# Recognising a mixed polar and nonpolar surface on a kinase II association domain

A surface that mixes oily and charged groups makes competing demands on a binder. Nonpolar side chains are best covered closely, while any charged or polar group that loses its water needs a new partner. The site studied here, on a protein containing a calcium/calmodulin-dependent protein kinase II association domain, poses this problem to an antibody Fv: leucines, isoleucines and prolines lie among carboxylates, lysines and exposed backbone.

Target sequence: MILSETQQIIKIIETFFETGKTKNFAPLREIQLNDSAFSSFSDMPPYDLKDYTTSMVLEELRFVSISDYDYQIKNPKISIFGETAIVAFELQQKGMLVDNKAYTGEYITIQGRATFVLVKKPTWKIVHIHLSKIKE

Starting Fv: VH: QVQLVQSGAEVKKPGASVKVSCKASGYTFTNHFMHWVRQAPGQGLEWMGYIIPAIGYTKYAQNFQDRVTMTRDTSISTAYMELSRLRSDDTAVYYCARSNYFEPSQGFPYWGQGTTVTVSS VL: DIVMSQSPSSLSASVGDRVTITCKSSQSLYDFDDGKNYLAWYQQKPGKSPKLLIYWGSNRASGVPDRFSGSGSGTDFTLTISSLQPEDFATYYCQQGDEYFTFGQGTKLEIK

Structure prediction before any mutation:
């Protein structure tokens, strides 16, 4: 079955967040471009611009820190310019913090905005991520 | 059980450096932040900075930016804090403390026993 | 820089008393994204490491007795000990932060 460009891009974005539910992190490295052009900003510390290697480690650490992880992608807009794509959406993330021996078990909900930039090389790969929290 | 065991007391002269170690056990060392906090005699707690052991990233309090270096050795689950160009007002107890990576705003539930550093001529 | 001011600097109280300690920040500690106040309280006994009591303004850390409670929001926070016990003789610190951290100057609680 052949997926449209939009369907391929949506599947990559979903794969990124699905690793938080499955705790199978191998797909993260498959869908992101291992290149010096890769960069990311996170909605959690550290907030500095990060390269590929740093991003892969922190993405996994982010997801292992939350049990019962779930997410919702809201109102996605996908813009394709040849072999480059920009995906913007509102993001809800939720779950339980795993370090519950020191704390009383905390359910968290994070509302935010996300921008993913993808390039086709030769399949679509994420080249930039910007996650931010929504402020009132 | 989580434990943070620090290196022993140090006596230094002004202008020297000191390196304090903090060995972690009972948890995955690379999954959490490690903070350093000091307390001069009769004074309050002063946050110095943190390291993210998984990647070696550091963030320092402004007052220590030019004199502190925080490092780690993940093969032995140990964090280090080095303070250079010591002055007499660096005399303090130095603590390591752990916070949750995802929510460091939950505070520091685990602390080392403290390392007394005395700086005197 | 966020400045944390505690009051009183010290106080004396008897076993069984209700004690309150206040902490004021120079900026709001309320995070609208997650609905939490980024404020923690610690207890420190002489010669010992600090012990986390309260996080997010009002959440008791594991193993902390029910007599300890935190309240407040934004810039004004209170630690309450509802019935003071002999083992509560200590210095108490508030703390703010999620990326940079600041402690209050401390409140020394002496038991009469």
């Amino acid at each position: 079955m052949i997926l449209s460009e939009t369907q391929q891009i949506i599947k990559i974005i979903e794969t990124f967040f699905e690793t938080g539910k499955t705790k199978n992190f191998a797909p993260l490295r498959e869908i992101q471009l291992n290149d010096s052009a890769f960069s990311s900003f996170s909605d959690m510390p550290p907030y500095d611009l990060k390269d590929y290697t740093t991003s892969m480690v922190l993405e996994e650490l982010r997801f292992v820190s939350i049990s019962d992880y779930d997410y919702q992608i809201k109102n996605p807009k996908i813009s394709i310019f040849g072999e480059t794509a920009i995906v913007a959406f509102e993001l809800q993330q939720k779950g339980m913090l795993v370090d519950n021996k020191a704390y009383t078990g905390e359910y968290i909900t994070i509302q935010g905005r996300a921008t993913f930039v993808l390039v086709k090389k030769p399949t679509w790969k994420i080249v930039h991520i910007h996650l931010s929290k929504i402020k009132e | 059980q989580v434990q943070l065991v620090q290196s022993g007391a140090e006596v230094k002269k002004p202008g020297a450096s000191v390196k304090v170690s903090c060995k972690a056990s009972g948890y995955t060392f690379t999954n959490h932040f490690m903070h350093w906090v000091r307390q001069a005699p009769g004074q309050g707690l002063e946050w110095m900075g943190y390291i993210i052991p998984a990647i070696g990233y550091t963030k320092y309090a402004q007052n220590f930016q030019d004199r502190v270096t925080m490092t780690r050795d993940t093969s032995i689950s140990t964090a280090y804090m080095e303070l250079s160009r010591l002055r007499s007002d660096d005399t303090a107890v130095y603590y390591c403390a752990r916070s949750n990576y995802f929510e460091p705003s939950q505070g520091f539930p685990y602390w080392g026993q403290g390392t007394t550093v005395t700086v005197s001529s | 820089d966020i400045v944390m001011s505690q009051s009183p600097s010290s106080l004396s109280a008897s076993v069984g008393d209700r004690v309150t300690i206040t902490c004021k920040s120079s900026q709001s500690l309320y995070d609208f994204d997650d609905g939490k106040n980024y404020l923690a309280w610690y207890q420190q006994k002489p010669g010992k490491s600090p012990k986390l009591l309260i996080y997010w303004g009002s959440n008791r850390a594991s193993g902390v007795p029910d007599r300890f409670s935190g309240s407040g929001s934004g810039t004004d926070f209170t630690l309450t000990i509802s019935s003071l016990q002999p083992e509560d003789f200590a210095t108490y610190y508030c703390q703010q932060g999620d990326e940079y951290f600041t402690f209050g100057q401390g409140t020394k609680l002496e038991i009469k």

All structures here are predicted by computer, and all outcomes are calculated from their interfaces rather than measured. The prefixes H: and L: mark the antibody's heavy and light chains, and residues without a prefix belong to the target. Numbering runs sequentially along each chain and follows no antibody scheme. Each design is compared with the working design, the best one up to that point.

## The heavy-chain loops and their neighbours

The first design puts arginine in place of H:Tyr57, and the modelled interaction stays about as strong. In CDR-H2, the tyrosine lies against Pro46 and Asp48 and hydrogen-bonds to the aspartate. Arginine keeps the proline contact and forms a salt bridge with Asp48. An ion pair costs more to strip of water than a neutral hydrogen bond, which may explain the even trade. The starting Fv remains the working design.

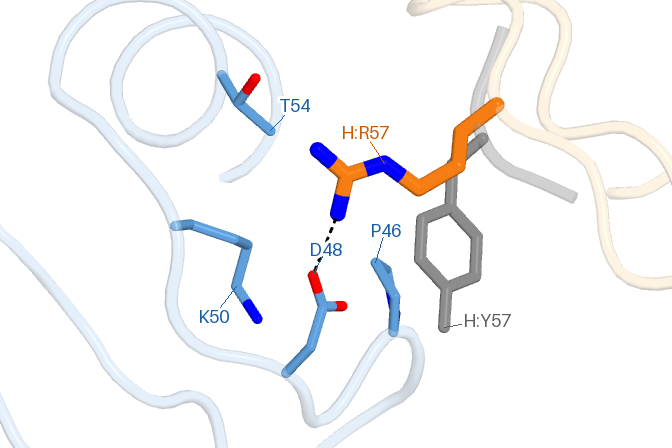
Arginine in place of H:Tyr57 near Pro46, Asp48, Lys50 and Thr54, with the old side chain gray, the new one orange and target residues blue. Dashes in these pictures mark polar contacts in a single prediction; the description keeps to bonds found in a majority of the models.

With tryptophan in place of H:Ala54 and valine in place of L:Asp98, the Fv is a far poorer predicted binder. Beforehand, the alanine only grazes Val57, and the aspartate in CDR-L3 lightly meets Pro45 and Tyr47. Afterwards the antibody cannot be placed reliably on the target, so there are no new contacts to interpret. Crowding by the indole or loss of the carboxylate could be responsible, and neither edit is kept.

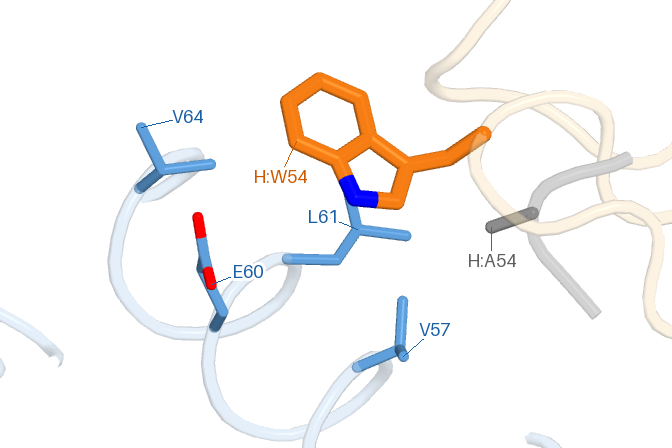
Tryptophan in place of H:Ala54, with Val57, Glu60, Leu61 and Val64.

Methionine in place of H:Thr30, together with tryptophan in place of H:Gln106, leaves predicted binding essentially unchanged. Either residue at H:30 merely brushes Leu61. In CDR-H3, the glutamine rests on Tyr103, whereas the tryptophan also reaches Leu97, Asp99 and Glu106. Elsewhere, L:Phe32 loses contact with Glu136. The wider coverage may gain little because part of it lays a nonpolar ring against carboxylates. Both edits are set aside.

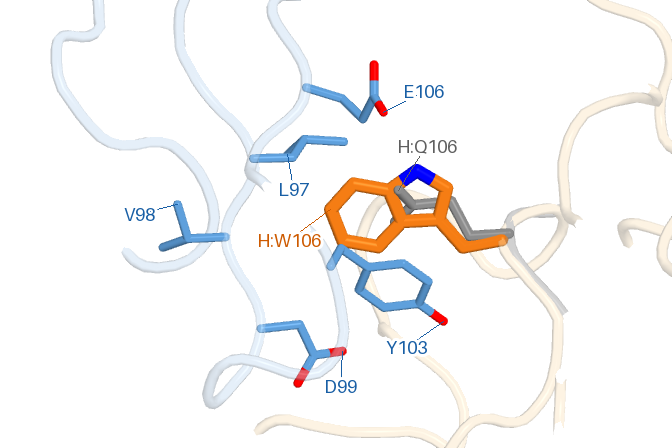
Tryptophan in place of H:Gln106, with Leu97, Asp99, Tyr103 and Glu106.

The next design has tryptophan in place of H:Tyr57, and the modelled interaction gets stronger. The indole still covers Pro46 and Asp48 and extends to Thr54, although the hydrogen bond to Asp48 disappears. Since arginine's salt bridge brings no advantage here, the position seems to reward a broad aromatic face more than added polar attraction. Other shifts may contribute: H:Glu103 pairs with Lys133, and Asp99 exchanges a salt bridge with H:Arg98 for a hydrogen bond with H:His32. H:Trp57 enters the working design.

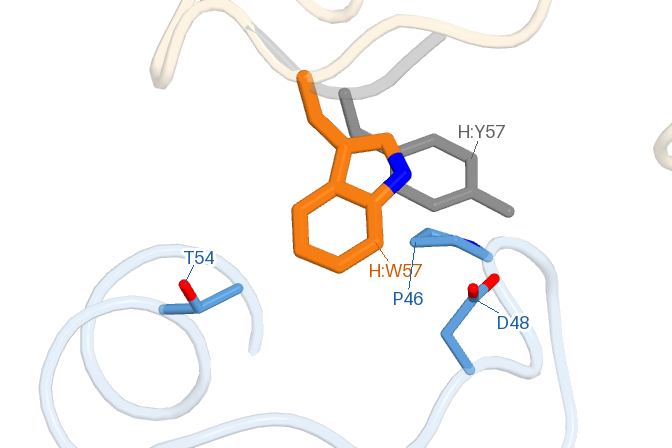
Tryptophan in place of H:Tyr57, with Pro46, Asp48 and Thr54.

## Charges around the target's Tyr47, Asp48 and Lys133

Tryptophan in place of L:Asp33 and phenylalanine in place of L:Glu99 make the modelled interaction much weaker. In the working design, L:Asp33 lies against Lys133 and hydrogen-bonds, backbone to backbone, with Ile134 and Lys135. L:Glu99 contacts Pro45 and Tyr47 and bonds to the Tyr47 backbone, despite the nearby negative charge of Asp48. The edited Fv has no dependable predicted placement. Bulky rings plausibly disrupt these close polar contacts, though the share of each edit is unknown. Neither is carried forward.

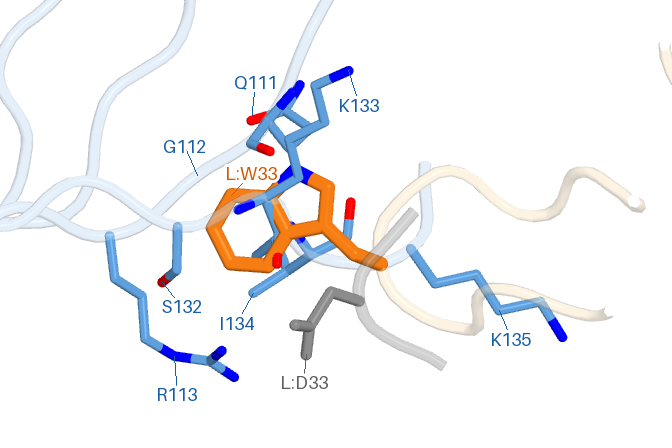
Tryptophan in place of L:Asp33, with the variant laid onto the earlier design's pose near Gln111, Lys133, Ile134 and Lys135.

A design with serine in place of H:Lys59 is a poorer predicted binder. The lysine forms a salt bridge with Asp48, while the short, neutral serine finds no lasting partner on the target. Nearby, H:Trp57 slips off Thr54, and farther away H:Glu103 parts from Lys133. The likely lesson is that Asp48, partly covered by the indole, benefits from a positive charge with enough reach to meet it. The lysine stays.

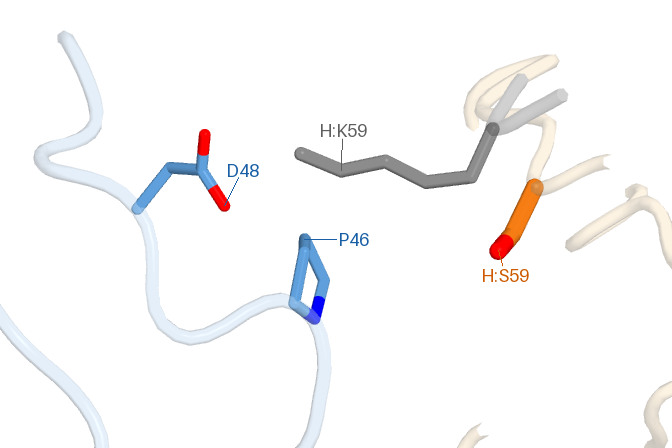
Serine in place of H:Lys59, with Pro46 and Asp48.

When valine in place of L:Asp98 is the only edit, the modelled interaction becomes far weaker. In the current working design, the aspartate fits against Pro45 and Tyr47 and hydrogen-bonds to the tyrosine. The valine side chain cannot make that bond and holds no consistent contact, and H:Pro104 also leaves Pro45. This edit could therefore account for the earlier loss alongside H:Trp54, although that says nothing in favor of the tryptophan. The aspartate is retained.

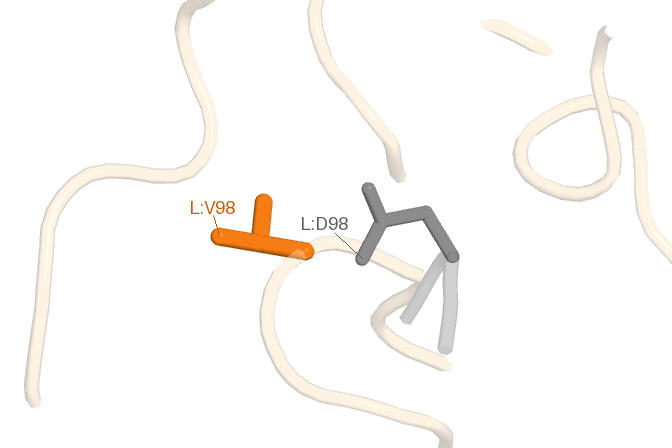
Valine in place of L:Asp98, with the old binder laid onto the new pose and no target residue near enough to be drawn.

Tryptophan in place of L:Asp98 gives a poorer predicted binder, by a smaller margin than valine. The indole gives up Pro45 and Tyr47 for a glancing touch on Lys135, and the salt bridge between H:Lys59 and Asp48 is lost. Both a small and a large hydrophobic residue fall short, which suggests that this position depends on the aspartate's compact, polar side chain. The working design is unchanged.

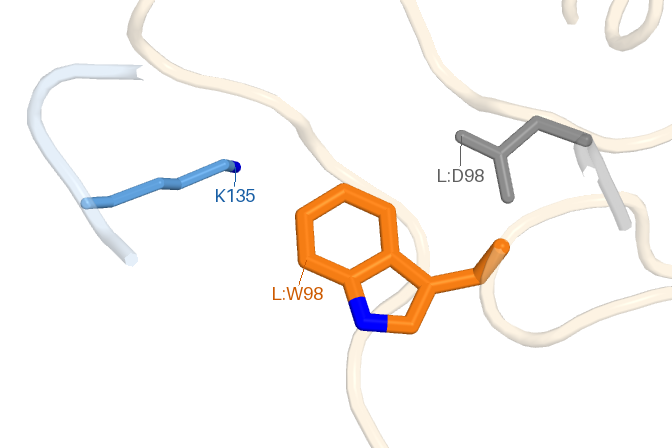
Tryptophan in place of L:Asp98 near Lys135, with the old binder laid onto the new pose.

## The target's aliphatic patches and the Ala102 loop

Valine in place of H:Ile55 comes with phenylalanine in place of L:Tyr38, and the result is a better predicted binder. The isoleucine touches Val57 and Leu58 on a target helix, and the smaller valine meets both of these and Thr54. At L:38, the tyrosine has no persistent contact and the phenylalanine only skims Lys133. That lysine now pairs with L:Asp31 instead of H:Glu103, and L:Phe32 settles against Glu136. A closer fit to the helix is a reasonable explanation, but neither edit is tested alone. Both join the working design.

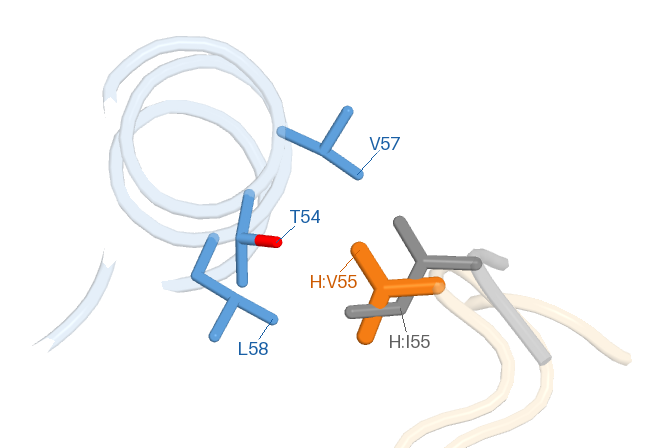
Valine in place of H:Ile55, with Thr54, Val57 and Leu58.

With isoleucine in place of L:Tyr55 and aspartate in place of L:Ser62, the modelled interaction weakens. The tyrosine, a framework residue, lies against Tyr103 and Glu106 and hydrogen-bonds to Thr104, whereas isoleucine reaches only Tyr103. The aspartate preserves the serine's packing and backbone bond with Ala102, but loses its contact with Tyr103 and its bond to the Lys101 backbone. Each edit thins the contacts with this loop, so either may contribute. Both are dropped.

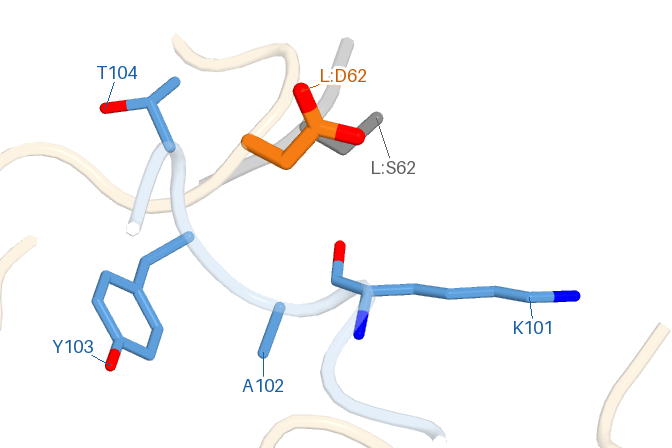
Aspartate in place of L:Ser62, with Lys101, Ala102, Tyr103 and Thr104.

Proline in place of H:Glu103, combined with tyrosine in place of L:Phe38, strengthens the modelled interaction. Proline rests on Leu97 as the glutamate does, but brings no charge to this nonpolar patch and may stiffen CDR-H3. The restored tyrosine now hydrogen-bonds to Lys133. The gain comes even though H:Phe102 loses Ile108 and L:Asp33 approaches the like charge of Asp43. Either edit could help, and both are carried forward.

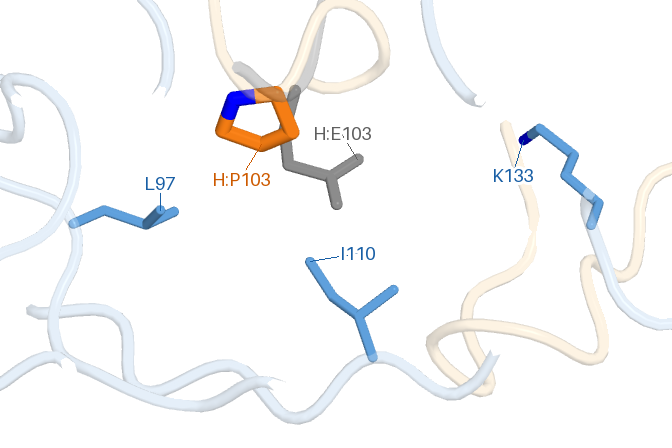
Proline in place of H:Glu103, with Leu97, Ile110 and Lys133.

Alanine in place of L:Ser62 yields about as good a predicted binder as the working design. Both residues nestle against Ala102 and Tyr103 and make the same main-chain hydrogen bond with Ala102. The hydroxyl thus appears dispensable when a small, neutral residue holds the backbone in position. The working design keeps its serine.

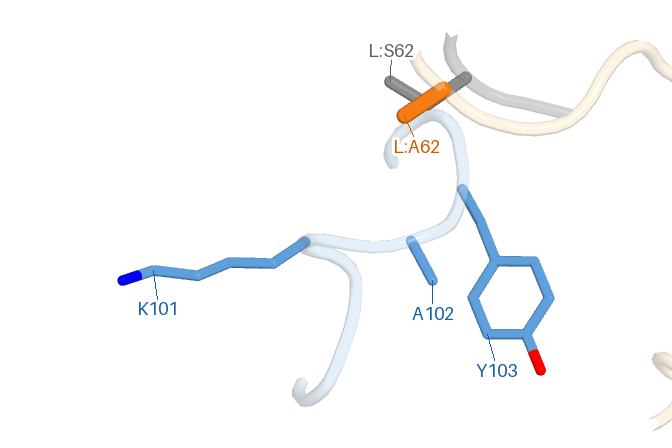
Alanine in place of L:Ser62, with Lys101, Ala102 and Tyr103.

## Aromatic rings beside the target's Met44 and Pro45

With phenylalanine in place of H:Tyr101, the strength of the modelled interaction holds roughly level. Either ring sits among Met44, Leu58, Leu61 and Arg62, suggesting that the aromatic surface does the work. Around it, CDR-H1 loses contacts with Leu61 and Asp99, while CDR-H3 gains some with Asp99 and Tyr103. The edit is not adopted.

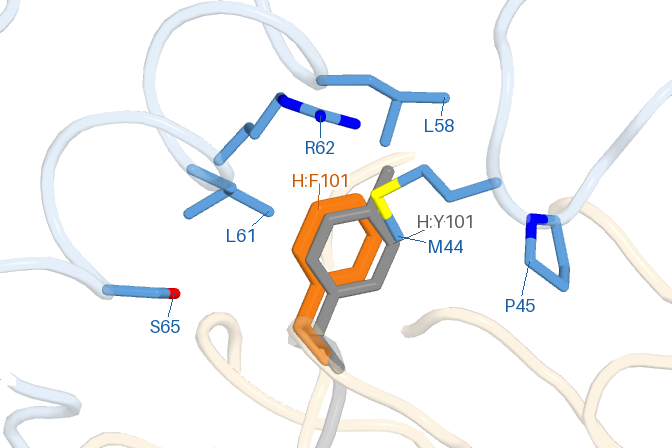
Phenylalanine in place of H:Tyr101, with Met44, Pro45, Leu58, Leu61, Arg62 and Ser65.

Phenylalanine in place of H:Tyr50 makes the Fv a poorer predicted binder. The tyrosine only just reaches Pro45 and Pro46, and the phenylalanine makes no sustained contact. So small a local change does not readily explain the result. The effect may be indirect, since H:His32 and H:Asn100 lose their hydrogen bonds to Asp99, although H:Pro103 gains contact with Ile108 and Ile110. The tyrosine remains.

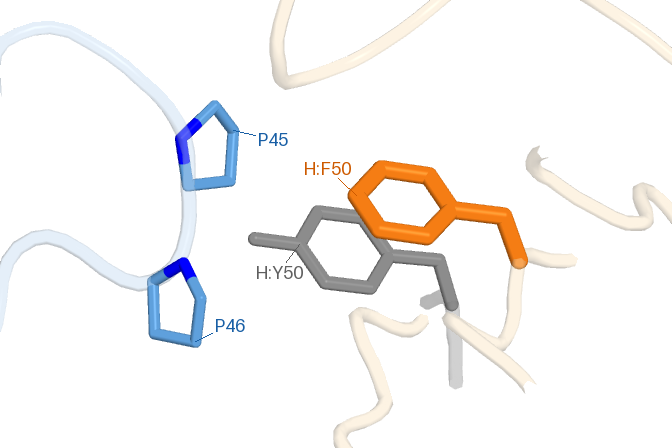
Phenylalanine in place of H:Tyr50, with Pro45 and Pro46.

## The interface as a whole

The best design overall has valine in place of H:Ile55, tryptophan in place of H:Tyr57 and proline in place of H:Glu103, with the light chain back at its starting sequence. It is a far better predicted binder than the starting Fv, and its interface is modelled with confidence.

Final Fv: VH: QVQLVQSGAEVKKPGASVKVSCKASGYTFTNHFMHWVRQAPGQGLEWMGYIIPAVGWTKYAQNFQDRVTMTRDTSISTAYMELSRLRSDDTAVYYCARSNYFPPSQGFPYWGQGTTVTVSS VL: DIVMSQSPSSLSASVGDRVTITCKSSQSLYDFDDGKNYLAWYQQKPGKSPKLLIYWGSNRASGVPDRFSGSGSGTDFTLTISSLQPEDFATYYCQQGDEYFTFGQGTKLEIK

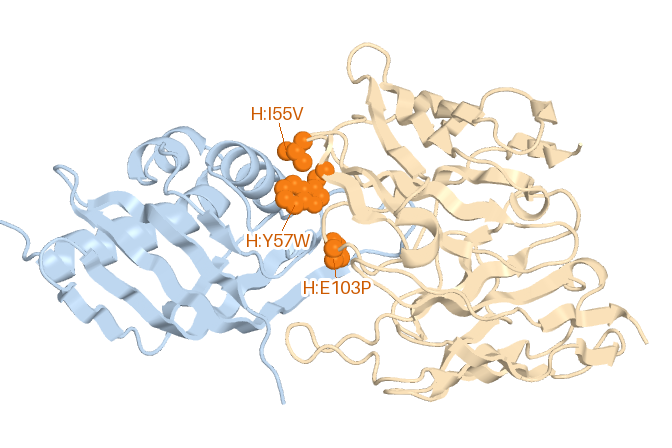
The whole final complex, with the target pale blue, the binder pale orange and the side chains that differ from the start as orange spheres.

The predictions favor a binder that covers the target's nonpolar patches with well-fitted heavy-chain side chains. Tryptophan suits H:57, over Pro46 and Thr54, and either tyrosine or phenylalanine serves at H:101, against Met44 and the helix. H:Phe102 lies in the same nonpolar region, though it is never varied. Valine at H:55 and proline at H:103 are favored together, with their separate contributions unresolved.

Around these contacts, the predictions favor specific polar partners: lysine at H:59 for Asp48, and aspartate at L:98 for Tyr47 and, in the final complex, Lys133. They also favor keeping the hydroxyl of H:Tyr50, while L:62 accepts serine or alanine. Paired edits give less direct support for retaining L:Tyr55, L:Asp33 and L:Glu99. The main changes to avoid are hydrophobic replacements for the light chain's acidic contact residues and removal of the charge that meets Asp48. Extra bulk or a new salt bridge does not by itself ensure stronger predicted binding.